# Designing a minibinder against a GPW/gp25 family protein

The target was a GPW/gp25 family protein from Paracoccaceae.

Target sequence: MTGLSRLTARAIDPDRHLAQSIVDILTTPRGSRVMRRDYGSDLPELIDAPLNGETVVDVFAATAEALDAWEPRLRLRRVEIGAAAAGTMSLVLTGEVGGHPGSFEVSL

Starting binder sequence: HSYKKTYIITVNLTDIVKRASPGEDPDDVAYRYQVEIIRELKKAIKEQLNKDPEFGKQAPLALELFNKLLSKNTAEFTNTLDIEVEEPEQ

Modelled complex:
Amino acid sequence: MTGLSRLTARAIDPDRHLAQSIVDILTTPRGSRVMRRDYGSDLPELIDAPLNGETVVDVFAATAEALDAWEPRLRLRRVEIGAAAAGTMSLVLTGEVGGHPGSFEVSL
Amino acid sequence: HSYKKTYIITVNLTDIVKRASPGEDPDDVAYRYQVEIIRELKKAIKEQLNKDPEFGKQAPLALELFNKLLSKNTAEFTNTLDIEVEEPEQ
Repeated sequence: MTGLSRLTARAIDPDRHLAQSIVDILTTPRGSRVMRRDYGSDLPELIDAPLNGETVVDVFAATAEALDAWEPRLRLRRVEIGAAAAGTMSLVLTGEVGGHPGSFEVSL
Repeated sequence: HSYKKTYIITVNLTDIVKRASPGEDPDDVAYRYQVEIIRELKKAIKEQLNKDPEFGKQAPLALELFNKLLSKNTAEFTNTLDIEVEEPEQ
């Protein structure tokens, strides 16, 4: 039994759970959790750097590495930088979840 | 607007190409080794920056390289894969 109804299904959404996991992984600095020091990503350390070809390489690699380690349900296919300003950045992640297209925006 | 600069980035995928099994879906192999593939591209981009510092001043070129690589499967890979990017509209 799923336990879901039409009136409560909007609050329990598998894509929302996945989106929350993705956001938590990418916004949690590695080493910040006492019991899981390798959990998270290097992205929080990278958002203060000037955005250019070299630093965007580091951002992209850190995103892919963290999601590969901690959220294998998403097959990452595309990363775009949405908005970027000093100390802030948004990423648009496109990929596949269970063989179906998915898109997630993460504000850092 | 025909004066486009073309960059060719060479990525060393020798170790990844060796890991594909006969009959395995090339897309699944590319995904399974995606982090290793991305690390090789990162290395290649940094080598290109040493040769031509103007290459990477614009984030869009680096993003295009990553997204082109992410869209490939191992049937498109060679031991040294060349990825070509051009500056858009000049």

All structures and binding effects described here were predicted by computation, and none were measured.

## Helices 3 and 4 and the aromatic site on helix 2

The first variant, Ala62→Ile/Leu63→Ala in the binder's helix 4, ranked better than the starting design. Ala62 had touched only target Gly53, whereas isoleucine also reached Val56. Leu63 had merely grazed target Val56, Val79 and Ile81, but the smaller alanine settled against Phe60. Redistributing the bulk probably improved the nonpolar fit, although binder Asp27 lost a backbone hydrogen bond to target Arg75. This variant became the reference, the design on which further replacements were made and judged.

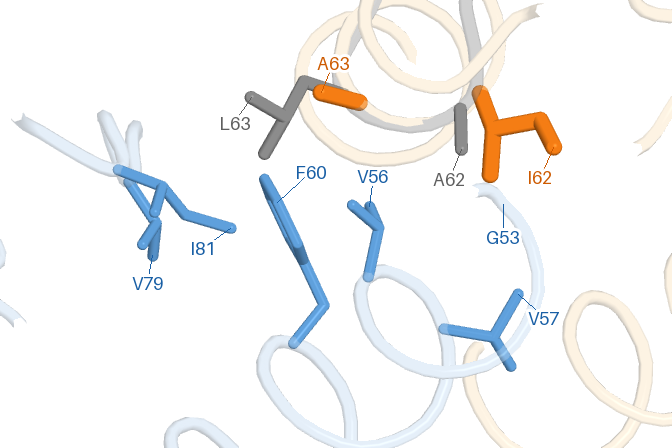
Ala62→Ile and Leu63→Ala near target Gly53, Val56 and Phe60, with old side chains in gray, new ones in orange and target residues in blue. In every panel, a dashed line is a polar contact in that particular model; the text goes by what most predictions agree on, which may be fewer bonds.

With Tyr31→Phe/Ala59→Leu, the modelled interaction became stronger. On helix 2, removing the tyrosine hydroxyl exchanged a hydrogen bond to the backbone of target Leu74 for packing against that residue, while contact with Arg75 remained. On helix 4, leucine extended the reach of position 59 from target Val56 to Leu51 and Asn52. Either gain in packing could have been responsible, and both replacements passed into the reference.

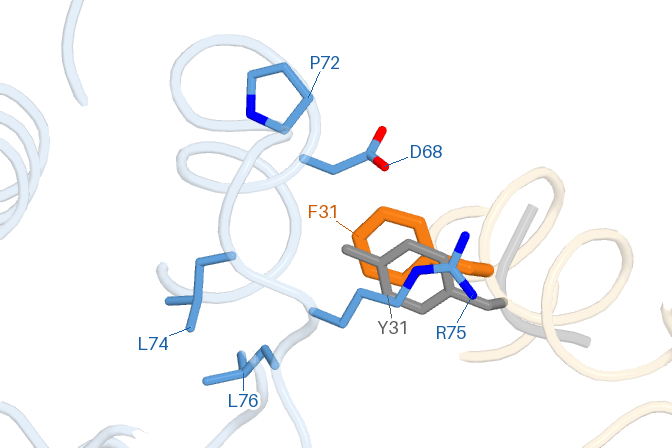
Tyr31→Phe beside target Pro72, Leu74 and Arg75.

Gly56→Gln/Glu84→Arg, in helix 3 and strand 2 respectively, ranked better and became the new reference. Binder Gln56 made the same backbone-to-backbone hydrogen bond with target Gly53 as glycine had, and position 84 had no lasting target contact in either form. Elsewhere, binder Asn67 and Leu70 gained packing against target Phe60. Glutamine favors a helix more than glycine does and may have steadied this segment, but the contacts at the replaced positions did not explain the result.

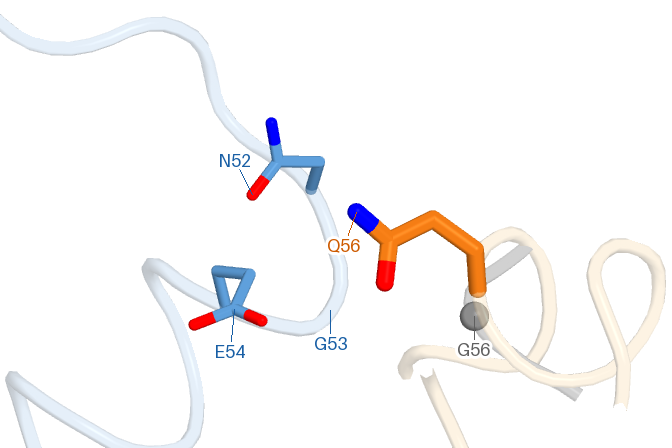
Gly56→Gln beside target Asn52, Gly53 and Glu54.

## Outlying positions and the middle of helix 2

The variant Arg19→Lys/Pro60→Asp ranked worse than the reference and was set aside. Neither binder position, in helices 1 and 4 respectively, touched the target steadily before or after. Nevertheless, binder Asp27 lost its salt bridges to target Arg75 and Arg77, while Leu70 picked up target Leu76 and Arg78. The effect was presumably indirect, perhaps a small shift in how the binder sat.

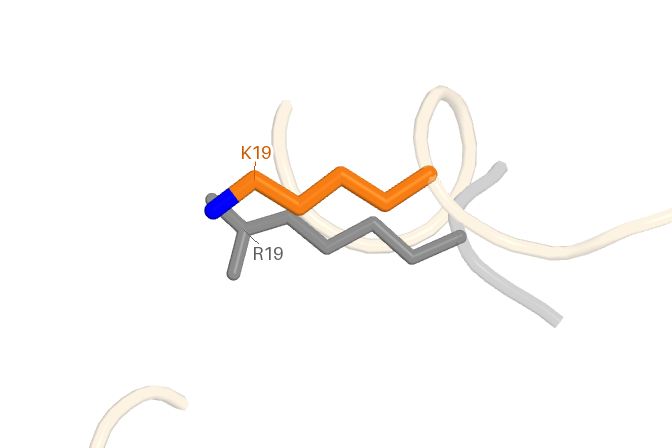
Arg19→Lys, with no target residue near enough to be drawn.

Val35→Gly/Asp82→Thr weakened the modelled interaction. Val35, in helix 2, had rested against Glu65 and Asp68 on a target helix, and glycine offered only a backbone hydrogen bond to Asp68. Binder Arg39 also lost its salt bridge to target Glu65, and binder Gln34 its hydrogen bond to the backbone of target Leu76. Because position 82, in strand 2, stayed clear of the target, the missing valine side chain and the added flexibility of glycine were the likelier causes.

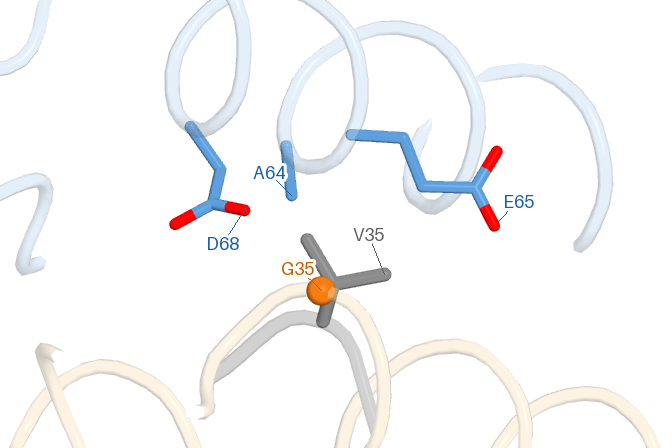
Val35→Gly opposite target Ala64, Glu65 and Asp68.

Val35→Ala/Phe66→Leu ranked far worse. Alanine still touched target Glu65 and Asp68, and leucine, on helix 4, still met target Val57 and Phe60, so the pattern of contacts said little about the decline. Both new side chains were smaller, however, and may have filled their sites less completely. Leucine also lacked an aromatic ring to set against the target's phenylalanine.

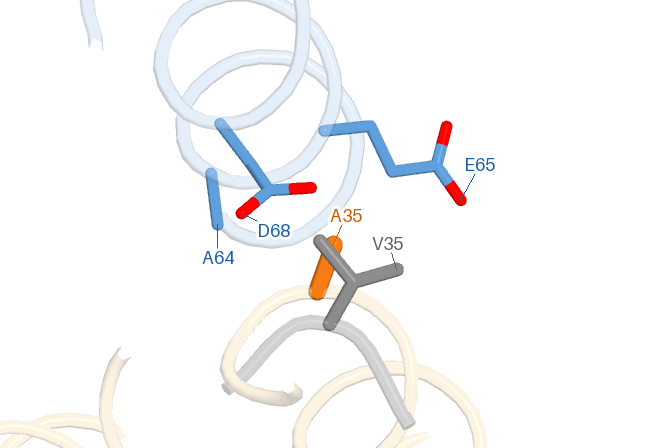
Val35→Ala near target Ala64, Glu65 and Asp68.

## The two ends of the interface

After Asp28→Ser/Leu70→Val, the modelled interaction was much weaker. Asp28, in helix 2, had formed a salt bridge with Arg75 on a target strand, which neutral serine could not maintain. The neighboring Asp27 lost its bridges to target Arg75 and Arg77 as well. On helix 4, the shorter Val70 touched target Leu76 and Arg77 but no longer reached Phe60. The loss of charge pairing and of nonpolar packing may both have contributed.

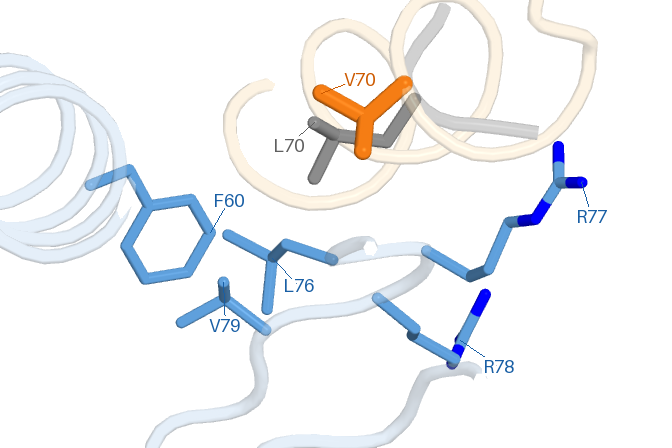
Leu70→Val among target Phe60, Leu76 and Arg77.

Gln56→Tyr/Leu59→Ser ranked far below the reference. Tyr56 only brushed target Gly53, and the backbone hydrogen bond there was lost. Small, polar Ser59 kept contact with target Asn52 but left Leu51 and Val56. This end of the interface thus appeared to lose both a polar anchor and its hydrophobic cover.

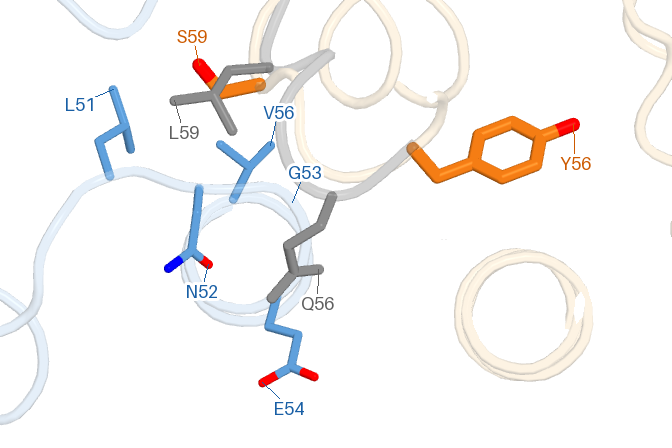
Gln56→Tyr and Leu59→Ser near target Leu51, Asn52, Gly53 and Val56.

A pair of helix 2 replacements, Asp28→Ala/Leu49→Ala, greatly weakened the modelled interaction. Ala28 had no charge to offer target Arg75, and binder Asp27 lost its bridge to target Arg77. Farther along the helix, Leu49 had lain against target Gly53 and Glu54, whereas alanine scarcely reached Glu54. New contacts from binder Phe66 and Leu70 apparently could not compensate for trimming both ends.

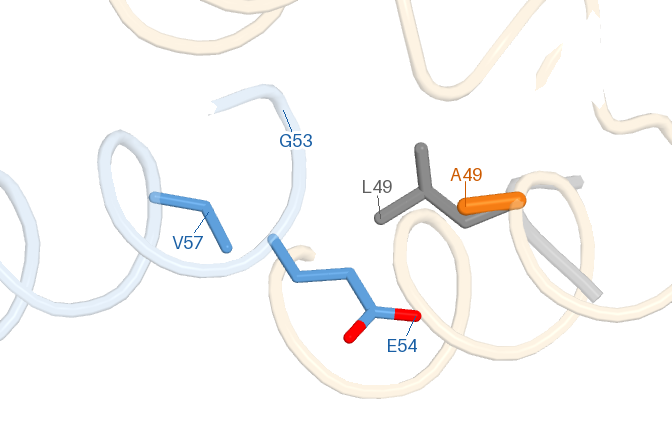
Leu49→Ala facing target Gly53, Glu54 and Val57.

Asp28→His/Asn67→Met also ranked far worse. In the reference, Asp28 paired with target Arg75, while Asn67 on helix 4 packed against target Phe60 and Arg78 and hydrogen-bonded to the backbone of Val79. Histidine lacks the negative charge and methionine the amide, which suggested a cause. No reliable bound arrangement was predicted, however, so the contacts of the new residues could not be assessed.

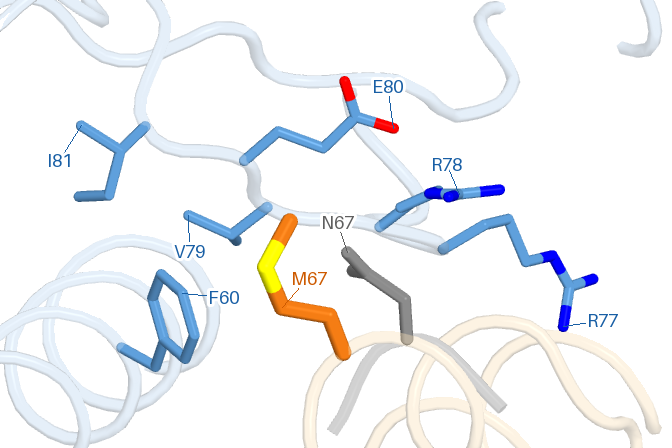
Asn67→Met near target Phe60, Arg78 and Val79.

## The target strand and the neighboring nonpolar surface

For Phe31→Tyr/Phe66→Gly, the modelled interaction became far weaker. Tyr31 hydrogen-bonded to the backbone of target Pro72 and stayed against Arg75, but gave up packing on Leu74. Gly66 left target Val57 and hardly touched Phe60, and binder Asp28 lost its salt bridge. Removing an entire ring from helix 4 was probably the greater disturbance, consistent with the earlier variant carrying leucine there, although neither change was tested alone.

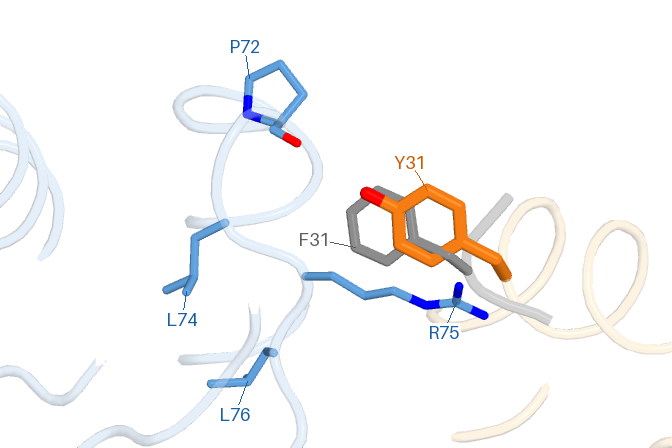
Phe31→Tyr beside target Pro72, Leu74 and Arg75.

Leu59→Ile/Asn67→Tyr, both in helix 4, ranked worse. Isoleucine retained target Asn52 and Val56 but missed Leu51, suggesting that shape mattered at position 59 as well as hydrophobicity. Tyr67 lay against target Arg78 without asparagine's Phe60 contact or its hydrogen bond to Val79. Binder Ile62 gained packing on target Val57 and Phe60, while binder Phe66 lost its contact with Val57.

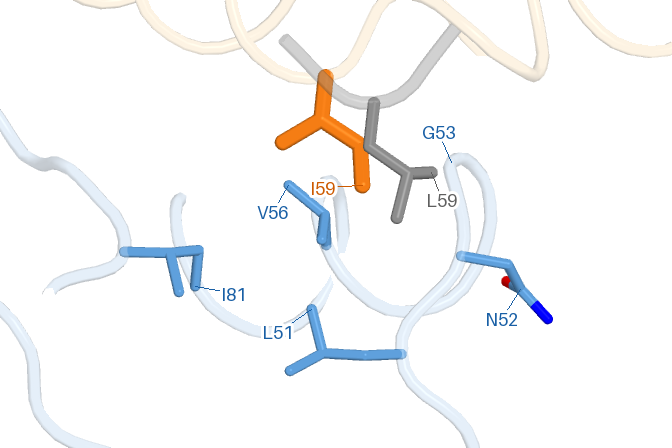
Leu59→Ile near target Leu51, Asn52 and Val56.

The modelled interaction weakened with Asp27→Met/Phe31→Tyr in helix 2. Methionine made no steady target contact. It removed a potentially repulsive approach to target Glu96, but also the salt bridges to Arg75 and Arg77, which probably mattered more. Tyr31 touched target Arg75 but again lost Leu74, and binder Asp28 and Gln34 lost their polar links to the target strand.

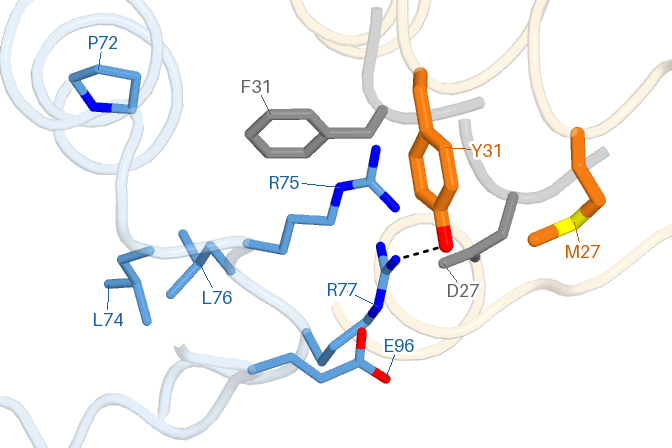
Asp27→Met and Phe31→Tyr near target Leu74, Arg75, Arg77 and Glu96.

Gln56→Trp/Ile62→Leu gave a much weaker modelled interaction. Tryptophan lay against target Asn52 and Glu54 in place of the backbone hydrogen bond to Gly53. Leu62 kept target Gly53 and Val56 and added Val57, yet binder Asn67 and Leu70 both lost contact with target Phe60. As with tyrosine, a large ring at position 56 may have displaced the backbone, so that extra local packing came at the expense of the overall fit.

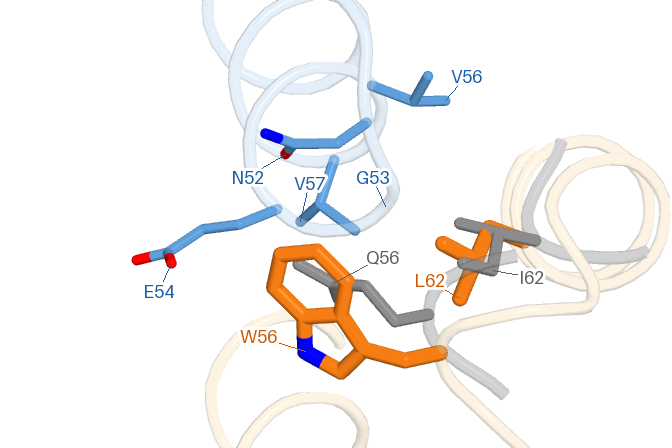
Gln56→Trp and Ile62→Leu around target Asn52, Gly53, Glu54, Val56 and Val57.

Leu59→Thr/Asn67→His ranked below the reference. Threonine, which branches close to the backbone like isoleucine, touched target Asn52 and Val56 but fell short of Leu51. His67 stayed against target Arg78, but its hydrogen bond went to the backbone of Arg77 instead of Val79, and it lost Phe60. Binder Leu70 also left target Phe60, suggesting that helix 4 was seated less well despite added packing by Ile62.

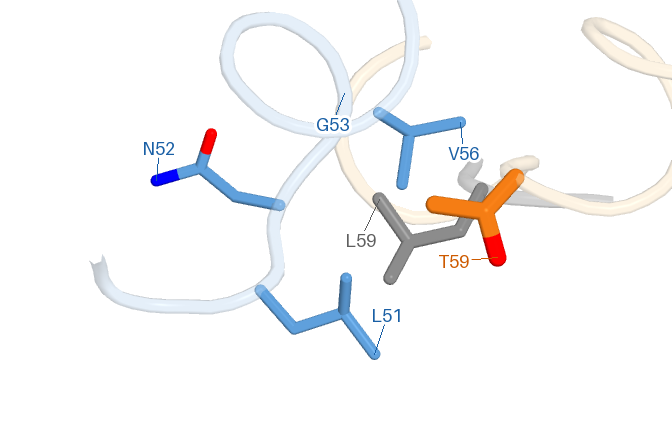
Leu59→Thr beside target Leu51, Asn52 and Val56.

With Asp27→Glu/Lys72→Gln, the modelled interaction was weaker. Glu27 preserved the negative charge but bridged only to target Arg77, and the link from binder Asp28 to target Arg75 disappeared. So did the hydrogen bonds made by binder Gln34 and Gln56. Position 72, in a loop, only skimmed target Arg77 in either form, so the longer acidic side chain was the more plausible source of the mismatch.

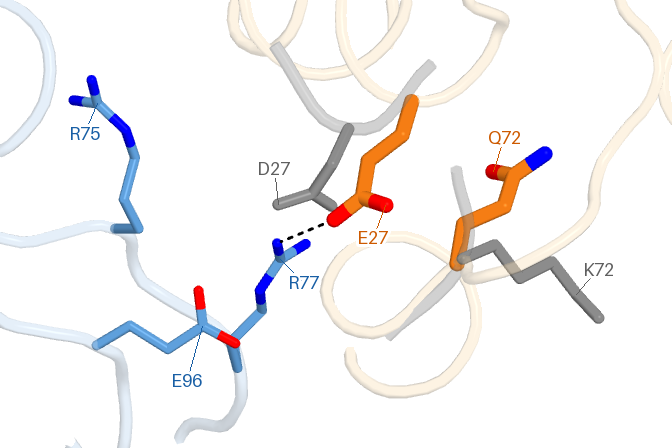
Asp27→Glu and Lys72→Gln near target Arg75, Arg77 and Glu96.

Ile62→Trp/Asn67→Trp, both in helix 4, ranked far worse. Trp67 made broad contact with target Phe60, Arg77, Arg78 and Val79 and preserved the hydrogen bond to Val79. Trp62, in contrast, had no steady target contact where isoleucine had covered Gly53 and Val56. Binder Gln56 lost its hydrogen bond, and Leu59 no longer reached target Leu51. Tryptophan was probably too bulky for position 62, and any benefit at position 67 could not be separated out.

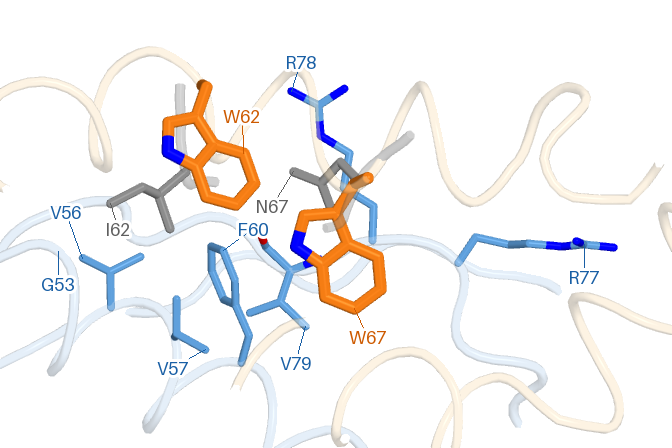
Ile62→Trp and Asn67→Trp near target Gly53, Val56, Phe60, Arg78 and Val79.

## The complete interface

The best design was the reference established by the third variant, carrying Tyr31→Phe/Gly56→Gln/Ala59→Leu/Ala62→Ile/Leu63→Ala/Glu84→Arg. It ranked far better than the starting design, and its interface was predicted with confidence.

Final binder sequence: HSYKKTYIITVNLTDIVKRASPGEDPDDVAFRYQVEIIRELKKAIKEQLNKDPEFQKQLPLIAELFNKLLSKNTAEFTNTLDIRVEEPEQ

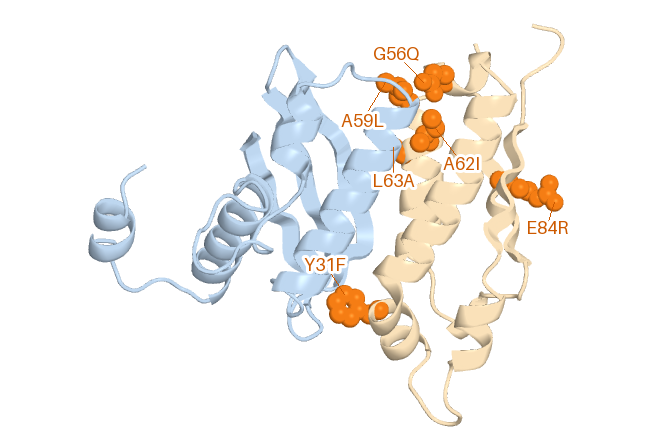
The whole final complex, with the target in pale blue, the binder in pale orange and the side chains that differ from the start as orange spheres.

Because replacements always came in pairs, the preferences at individual positions remained inferences. The predictions favored a closely fitted nonpolar surface on binder helix 4: leucine at 59 to reach target Leu51, isoleucine at 62 over Gly53 and Val56, alanine at 63 against Phe60, phenylalanine at 66 against Val57 and Phe60, and leucine at 70 between Phe60 and Arg77. Binder Asn67 and Gln56 added hydrogen bonds to the target backbone at Val79 and Gly53, the latter through the binder's own backbone.

On helix 2, the predictions favored short acidic side chains at 27 and 28 facing target Arg75 and Arg77, phenylalanine at 31 against Leu74, valine at 35 against Glu65 and Asp68, and leucine at 49 over Gly53 and Glu54. Several other contributors were never varied. Binder Gln34 bonded to the backbone of target Leu76, Ile38 and Ile45 packed on target Ala61 and Val57, and Arg39, Lys42 and Lys46 paired with the target's acidic Glu65, Asp58 and Glu54.

The changes to avoid, according to the predictions, were removing the charge at 27 or 28, lengthening the acid at 27, shrinking the side chains at 35, 49, 59, 66 or 70, and placing large aromatic rings at 56 or 62. Variants that replaced Asn67 also ranked worse. Overall, the models favored side chains sized to the target's nonpolar patch, flanked by complementary charges and hydrogen bonds to its backbone.